# Editing a minibinder against a Cohaesibacter prolyl-tRNA synthetase associated domain

The target was a prolyl-tRNA synthetase associated domain-containing protein from Cohaesibacter, possibly just one domain of it.

Target sequence: MTNTQPENQPASRQDLLDFFASLNINTKTHDHEAVFTVDESHKIKQDLPGGHTKNLFLKDKKGNVILVVCINDTEVDLKSFHKKYACGRVSFGNADLLWERLGVRPGSVTPFALFNDRNEHKVQLVLDSHLLEWELLNFHPLENTATTAIARDDLLTFFKATGHEPTIVKLEKTEEAV

The starting binder, a helical miniprotein of 74 residues: MSLLERMTFEDAEELFEKGSFEEIVEVLVEMTEEDPDDDELRQFLANYLNFDAGQTKEQGVNLIKRLIRKARSR

The site on the target combined a strand carrying K54, N55, L56 and K59 with several loops, among them V35 to T37, E75 to K79, R89 to N94 and R105 to G107. It mixed exposed hydrophobic side chains with positive charges. The binder faced it with its second and third helices and the loops after each.

All structures and effects here were computed, and none was measured. Each variant was made from the best design so far, called the reference, and compared with it.

## L45->K

Binder L45, in the third helix, packed against target F92. With L45->K, the predicted association with the target seemed to deteriorate sharply. No reliable bound structure emerged, probably because a charged amine made a poor replacement for a greasy side chain against that ring. The starting design remained the reference.

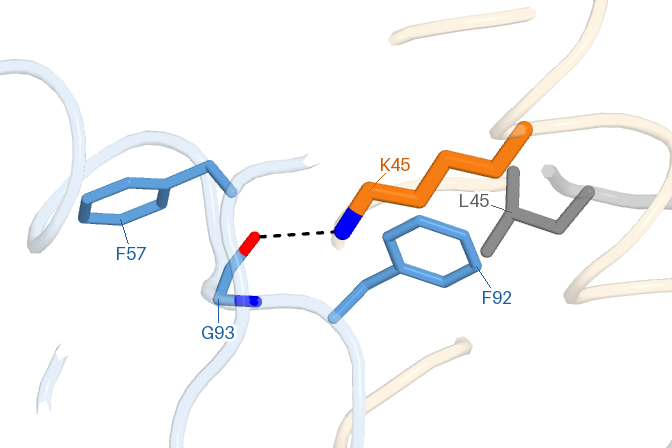
L45->K beside target F57, F92 and G93, with the old side chain gray, the new one orange and target residues blue. The close-ups each come from a single predicted structure, whose polar contacts are dashed; some don't hold up in repeat predictions, and the text doesn't count them.

## E22->A, E26->V and L49->F

In the binder's second helix, E22 lay against target R105 and P106, forming a salt bridge with the arginine, while E26 grazed target A95. Binder L49, in the third helix, packed on target F92. Should these edits be adopted, the prediction was that the target would be held far more weakly.

The complex could not be modelled with confidence, and the edits were dropped. Losing the salt bridge or crowding target F92 could each have hurt, but their effects were not separated.

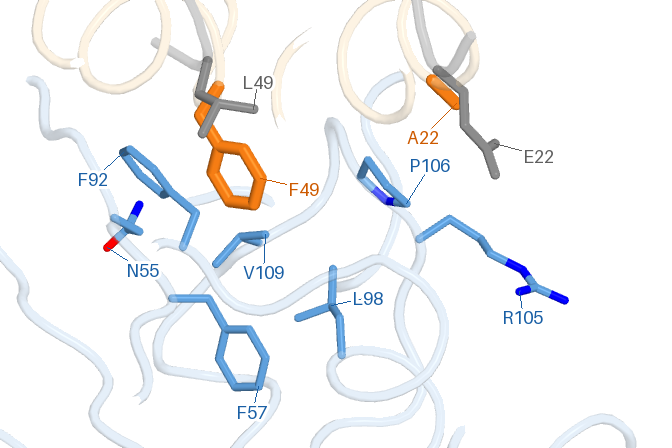
L49->F and E22->A, with target residues including F57, F92, R105 and P106.

## Q43->N

Binder Q43, in the third helix, brushed target E75 and V76. Against the reference, Q43->N likely tied on predicted binding. The shorter amide still grazed target V76, so little seemed to depend on its reach in this design. Glutamine stayed.

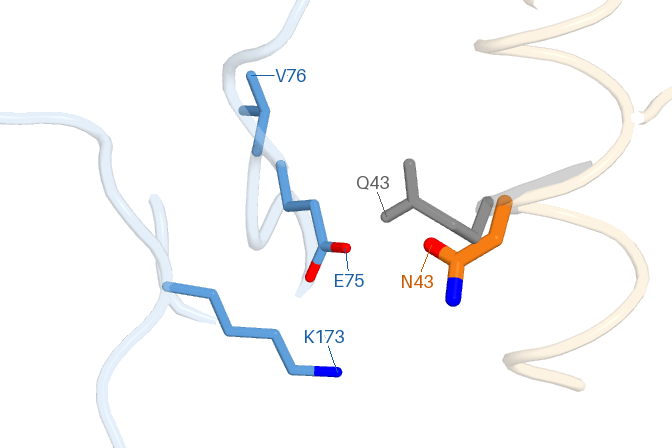
Q43->N near target E75, V76 and K173.

## T32->N, D37->E and A46->S

Binder T32, in the second helix, only skimmed target F92, whereas A46 in the third packed against it. Binder D37, in the loop between them, formed a salt bridge with target R89. With these edits, the modelled binder held the target much more firmly.

The new N32 rested on target S91 and hydrogen-bonded to the backbone of F92. E37 kept the salt bridge, and S46 lightly touched target L56, L78 and F92. Elsewhere, binder D52 gained a salt bridge with target K54, and binder R42 no longer sat close to the like charge of target R89. An amide suits an exposed backbone, and a longer acid may have eased the spacing, but no single edit could be credited. This variant became the reference.

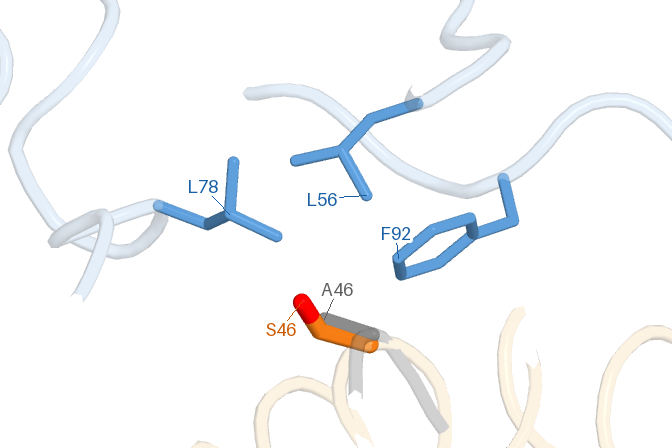
A46->S among target L56, L78 and F92.

## E37->Q, S46->N and A53->F

Binder E37 paired with target R89, and S46 skimmed target L56, L78 and F92. Binder A53, in the loop after the third helix, grazed target V38. The predicted consequence of the edits was greatly weakened binding.

Q37 made no lasting contact, N46 packed on target L56, and F53 still only grazed target V38. Binder F21 also came off target P106, and binder N32 off target S91. Neutralizing the acid and enlarging the small residues were both plausible causes. None of the edits was kept.

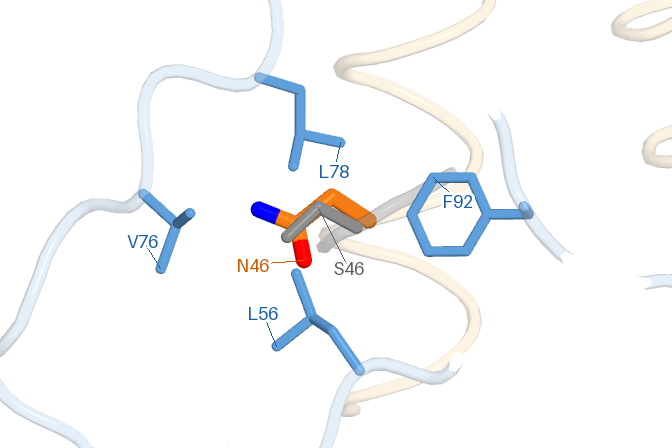
S46->N with target L56, V76, L78 and F92.

## F21->T

Binder F21, in the second helix, packed against target F36, P106 and G107. Carrying F21->T, the modelled complex appeared far less stable than the reference, and the binder had no dependable placement. A small polar side chain presumably could not span these two target loops as the ring had. Phenylalanine stayed.

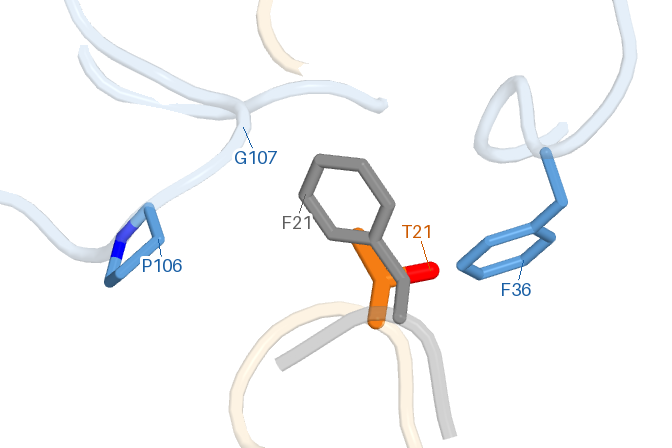
F21->T facing target F36, P106 and G107.

## D52->P

Binder D52, in the loop after the third helix, formed a salt bridge with target K54. With D52->P, the predicted association seemed to improve.

The proline packed on target F36, and binder A53 settled against target F36 and T37. In exchange, binder F51 left target V35 and F36, and binder D39 stopped packing on target K79. Proline restricts the backbone and offers a nonpolar ring, so it may have set the loop in a shape worth more than the salt bridge. This variant became the reference.

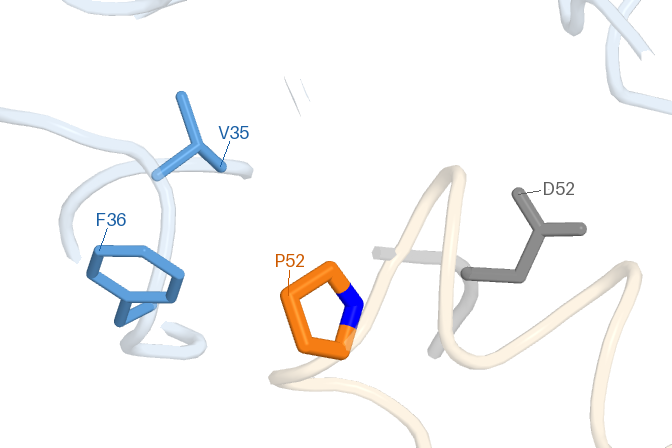
D52->P near target V35 and F36, with the old binder laid onto the new pose.

## E22->S

Binder E22 lay along target R105 and formed a salt bridge with it. Should E22->S be adopted, the target was expected to be held more weakly. Serine, short and uncharged, found no stable partner, which suggested that the charge pair had been contributing. Glutamate was retained.

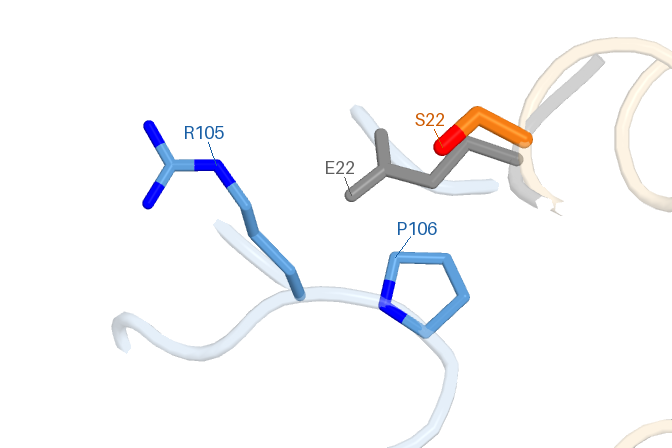
E22->S opposite target R105 and P106.

## F51->L, P52->L and A53->F

In the same binder loop, F51 packed on target S41, P52 on target F36, and A53 on target F36, T37 and V38. Against the reference, these edits likely lost on predicted binding.

L51 lay against target V35, F36, T37 and S41, and L52 moved to target K54 and N72, while F53 merely brushed V38. The new contacts evidently did not compensate, perhaps because the loop had lost both the proline's rigidity and the alanine's close fit. The reference stood.

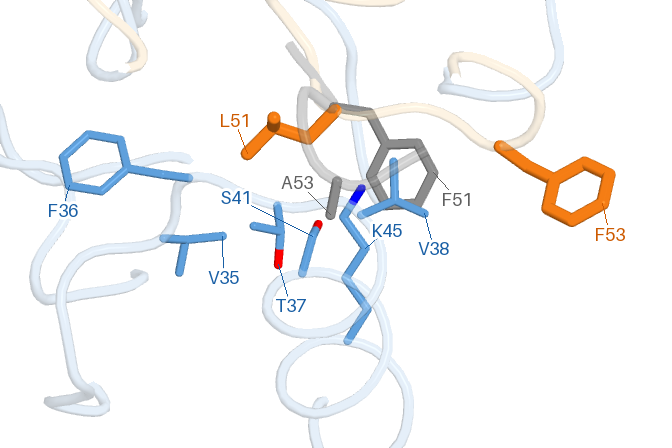
F51->L and A53->F beside target V35 to V38, S41 and K45.

## F21->L

Binder F21 still bridged target F36, P106 and G107. With F21->L, the binder was predicted to hold the target much less firmly, and no trustworthy complex was obtained. Since leucine fared poorly as threonine had, hydrophobicity alone seemed insufficient, and the ring's size or flat face probably mattered. The edit was discarded.

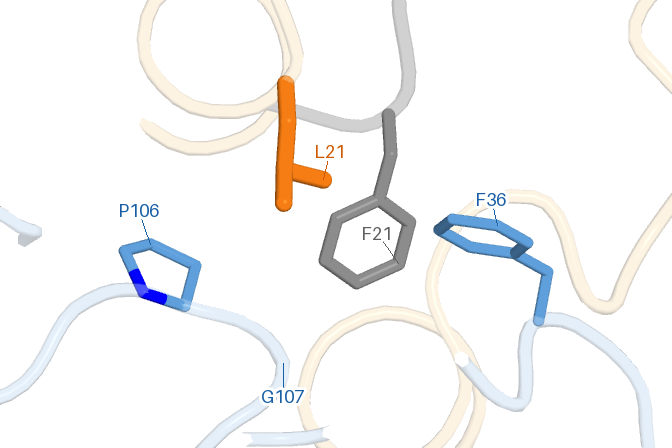
F21->L with target F36, P106 and G107.

## V25->I, N32->Q and F51->G

Binder V25, in the second helix, packed on target P106. Binder N32 rested on target S91 and bonded to the backbone of F92, and binder F51 packed on target S41. The computed consequence of the edits was severely weakened binding.

The binder's position was too uncertain to assign contacts. A longer amide might have overshot its backbone partner, and glycine might have loosened the loop, but the cause could not be isolated. Nothing was carried forward.

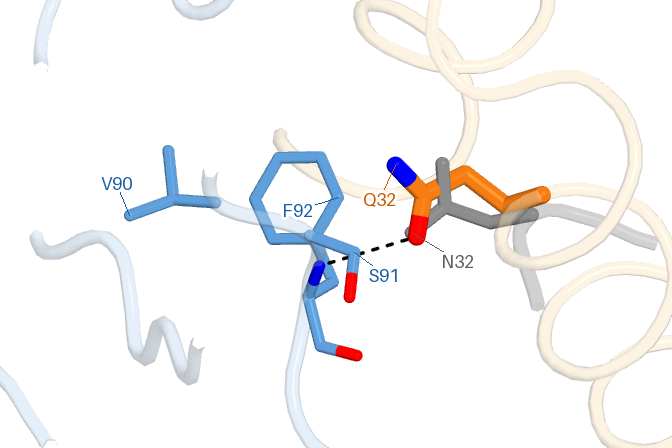
N32->Q next to target V90, S91 and F92.

## V29->N

Binder V29, in the second helix, packed on target N94. Carrying V29->N, the predicted complex appeared much less stable than the reference.

Asparagine still touched target N94. Binder D39 gained packing on target K79, binder S46 on target F92, and binder R42 a hydrogen bond to the backbone of target V90, while binder E22 lost its salt bridge with target R105. These shifts did not readily explain so large a drop. Burying a polar amide, which also suits helices poorly, may have been costly. Valine stayed.

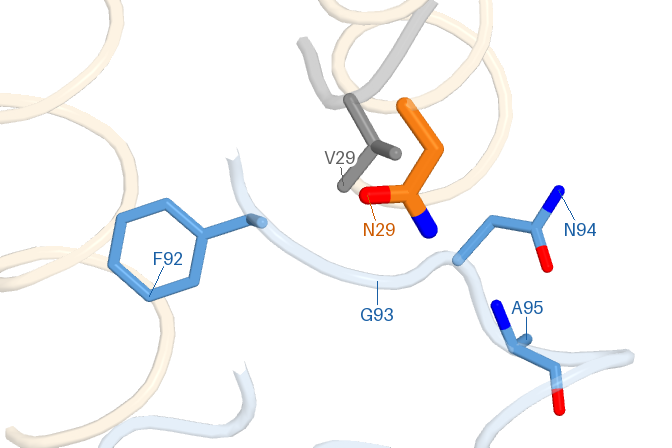
V29->N alongside target F92, G93, N94 and A95.

## R42->T

Binder R42, in the third helix, packed against target L78 and K79. With R42->T, the modelled association seemed to improve.

Threonine only skimmed target L78 and F92, but binder D39 gained a salt bridge with target K79, and binder F51 packed on target K54. The benefit probably came from removing a positive charge beside the target's lysine. This variant became the reference.

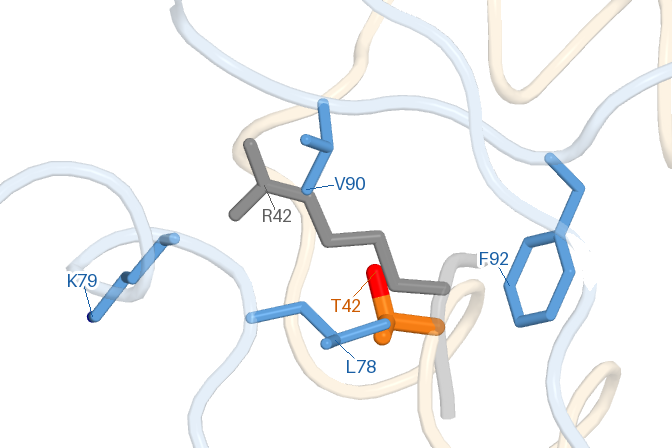
R42->T among target L78, K79, V90 and F92.

## T42->M

Binder T42 made light contact with target L78 and F92. Should T42->M be adopted, the prediction had the target held about equally tightly.

Methionine packed on target L78 and V90, but binder D39 lost its salt bridge with target K79, and binder F51 left target K54. The gains and losses may have cancelled. That such different neutral residues performed alike fitted the idea that arginine's charge had been the drawback. Threonine remained.

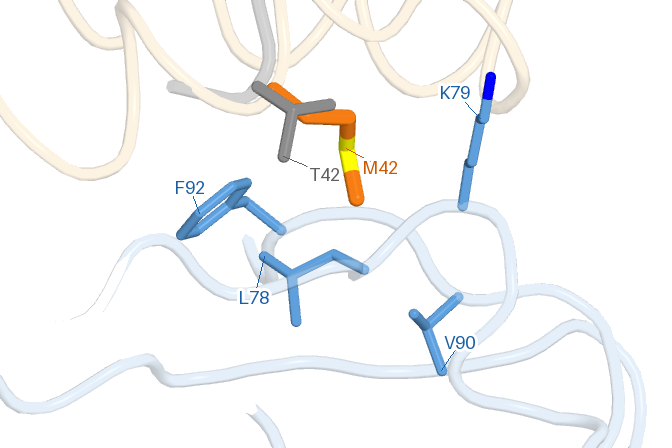
T42->M with target L78, K79, V90 and F92.

## V25->M

Binder V25 by now only grazed target P106. Against the reference, V25->M likely lost on predicted binding. Methionine packed on target A95 and P106, yet the salt bridge between binder D39 and target K79 disappeared. The longer side chain may have nudged the binder out of its preferred seat, and it was not kept.

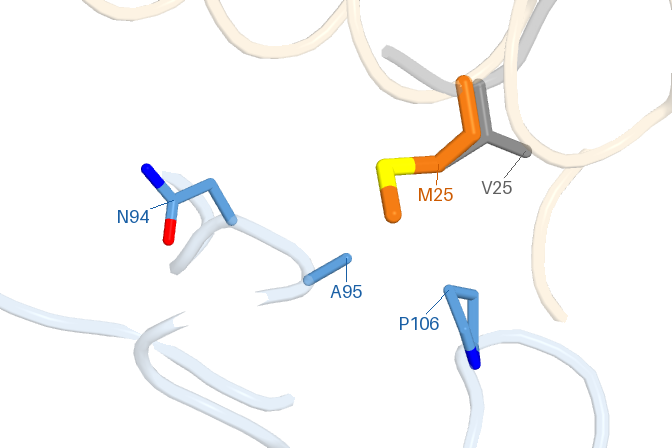
V25->M near target N94, A95 and P106.

## E33->F, E37->Q and F51->I

Binder E33, in the second helix, formed a salt bridge with target K59, as binder E37 did with target R89. Binder F51 packed on target K54 and N72. With these edits, the modelled binder held the target far less firmly.

F33 just brushed target N94, Q37 had no consistent contact, and I51 grazed target V38. Each edit gave up an interaction for little in return, so all may have contributed. The reference was unchanged.

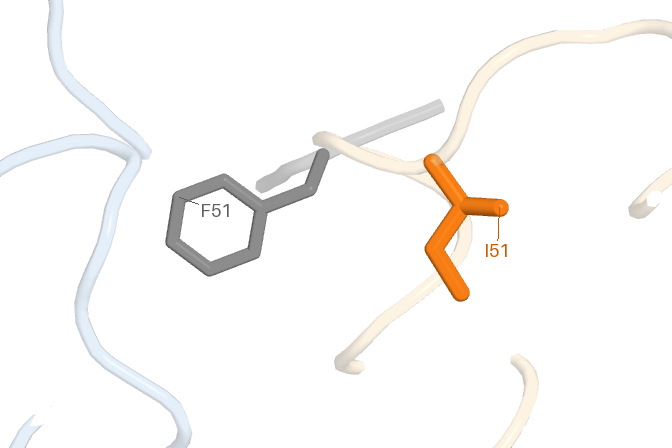
F51->I with the old binder laid onto the new pose and no target residue near enough to be drawn.

## F21->L, D39->K and Q43->N

Binder F21 packed on target F36, P106 and G107. In the binder's third helix, D39 formed a salt bridge with target K79, and Q43 hydrogen-bonded to the backbone of target V76. The predicted consequence of the edits was much weaker binding.

L21 reached only target P106, K39 found no steady partner, and N43 packed on target E75. Binder T42 and S46 gained packing on target F92, and binder L49 on target P106, but binder F51 left target K54 and binder P52 left target F36. F21->L had been very damaging alone and could have accounted for the result, though lysine facing lysine probably did not help. The edits were rejected.

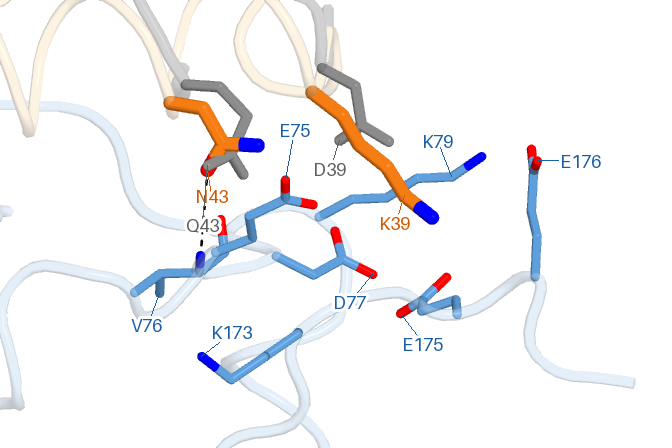
D39->K and Q43->N with target residues including E75, V76, D77 and K79.

## The best design

The best design carried T32->N, D37->E, R42->T, A46->S and D52->P. Its interface was modelled with confidence, and it was predicted to bind far better than the start.

Final sequence: MSLLERMTFEDAEELFEKGSFEEIVEVLVEMNEEDPEDDELTQFLSNYLNFPAGQTKEQGVNLIKRLIRKARSR

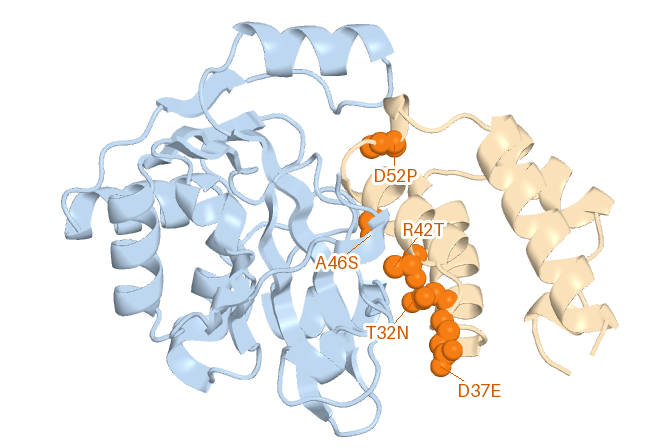
The whole final complex, with the target pale blue, the binder pale orange and side chains that differ from the start as orange spheres.

## What this target wants from a binder

The predictions favored a nonpolar center. Binder F21 covered target F36, P106 and G107, and neither threonine nor leucine could replace it. Binder V29, L45 and L49 gathered around target F92. Single edits argued against asparagine at 29 and lysine at 45, while the evidence for L49 came only from its contacts and a combined variant.

Around that center, the predictions favored acids facing the target's positive charges: binder E22 with target R105, E33 with K59, E37 with R89 and D39 with K79. Only E22 was tested alone. Binder position 42 did better neutral, as threonine or methionine, than as arginine. Binder N32, bonded to the target backbone, and the small S46 arrived with E37 and were supported only as a group.

In the binder loop after the third helix, the models favored proline at 52, even at the price of a salt bridge, with F51 and A53 beside it. They argued against positive charge near target K79, polar replacements in the center, and extra bulk at binder position 25, where added packing came with weaker predicted binding.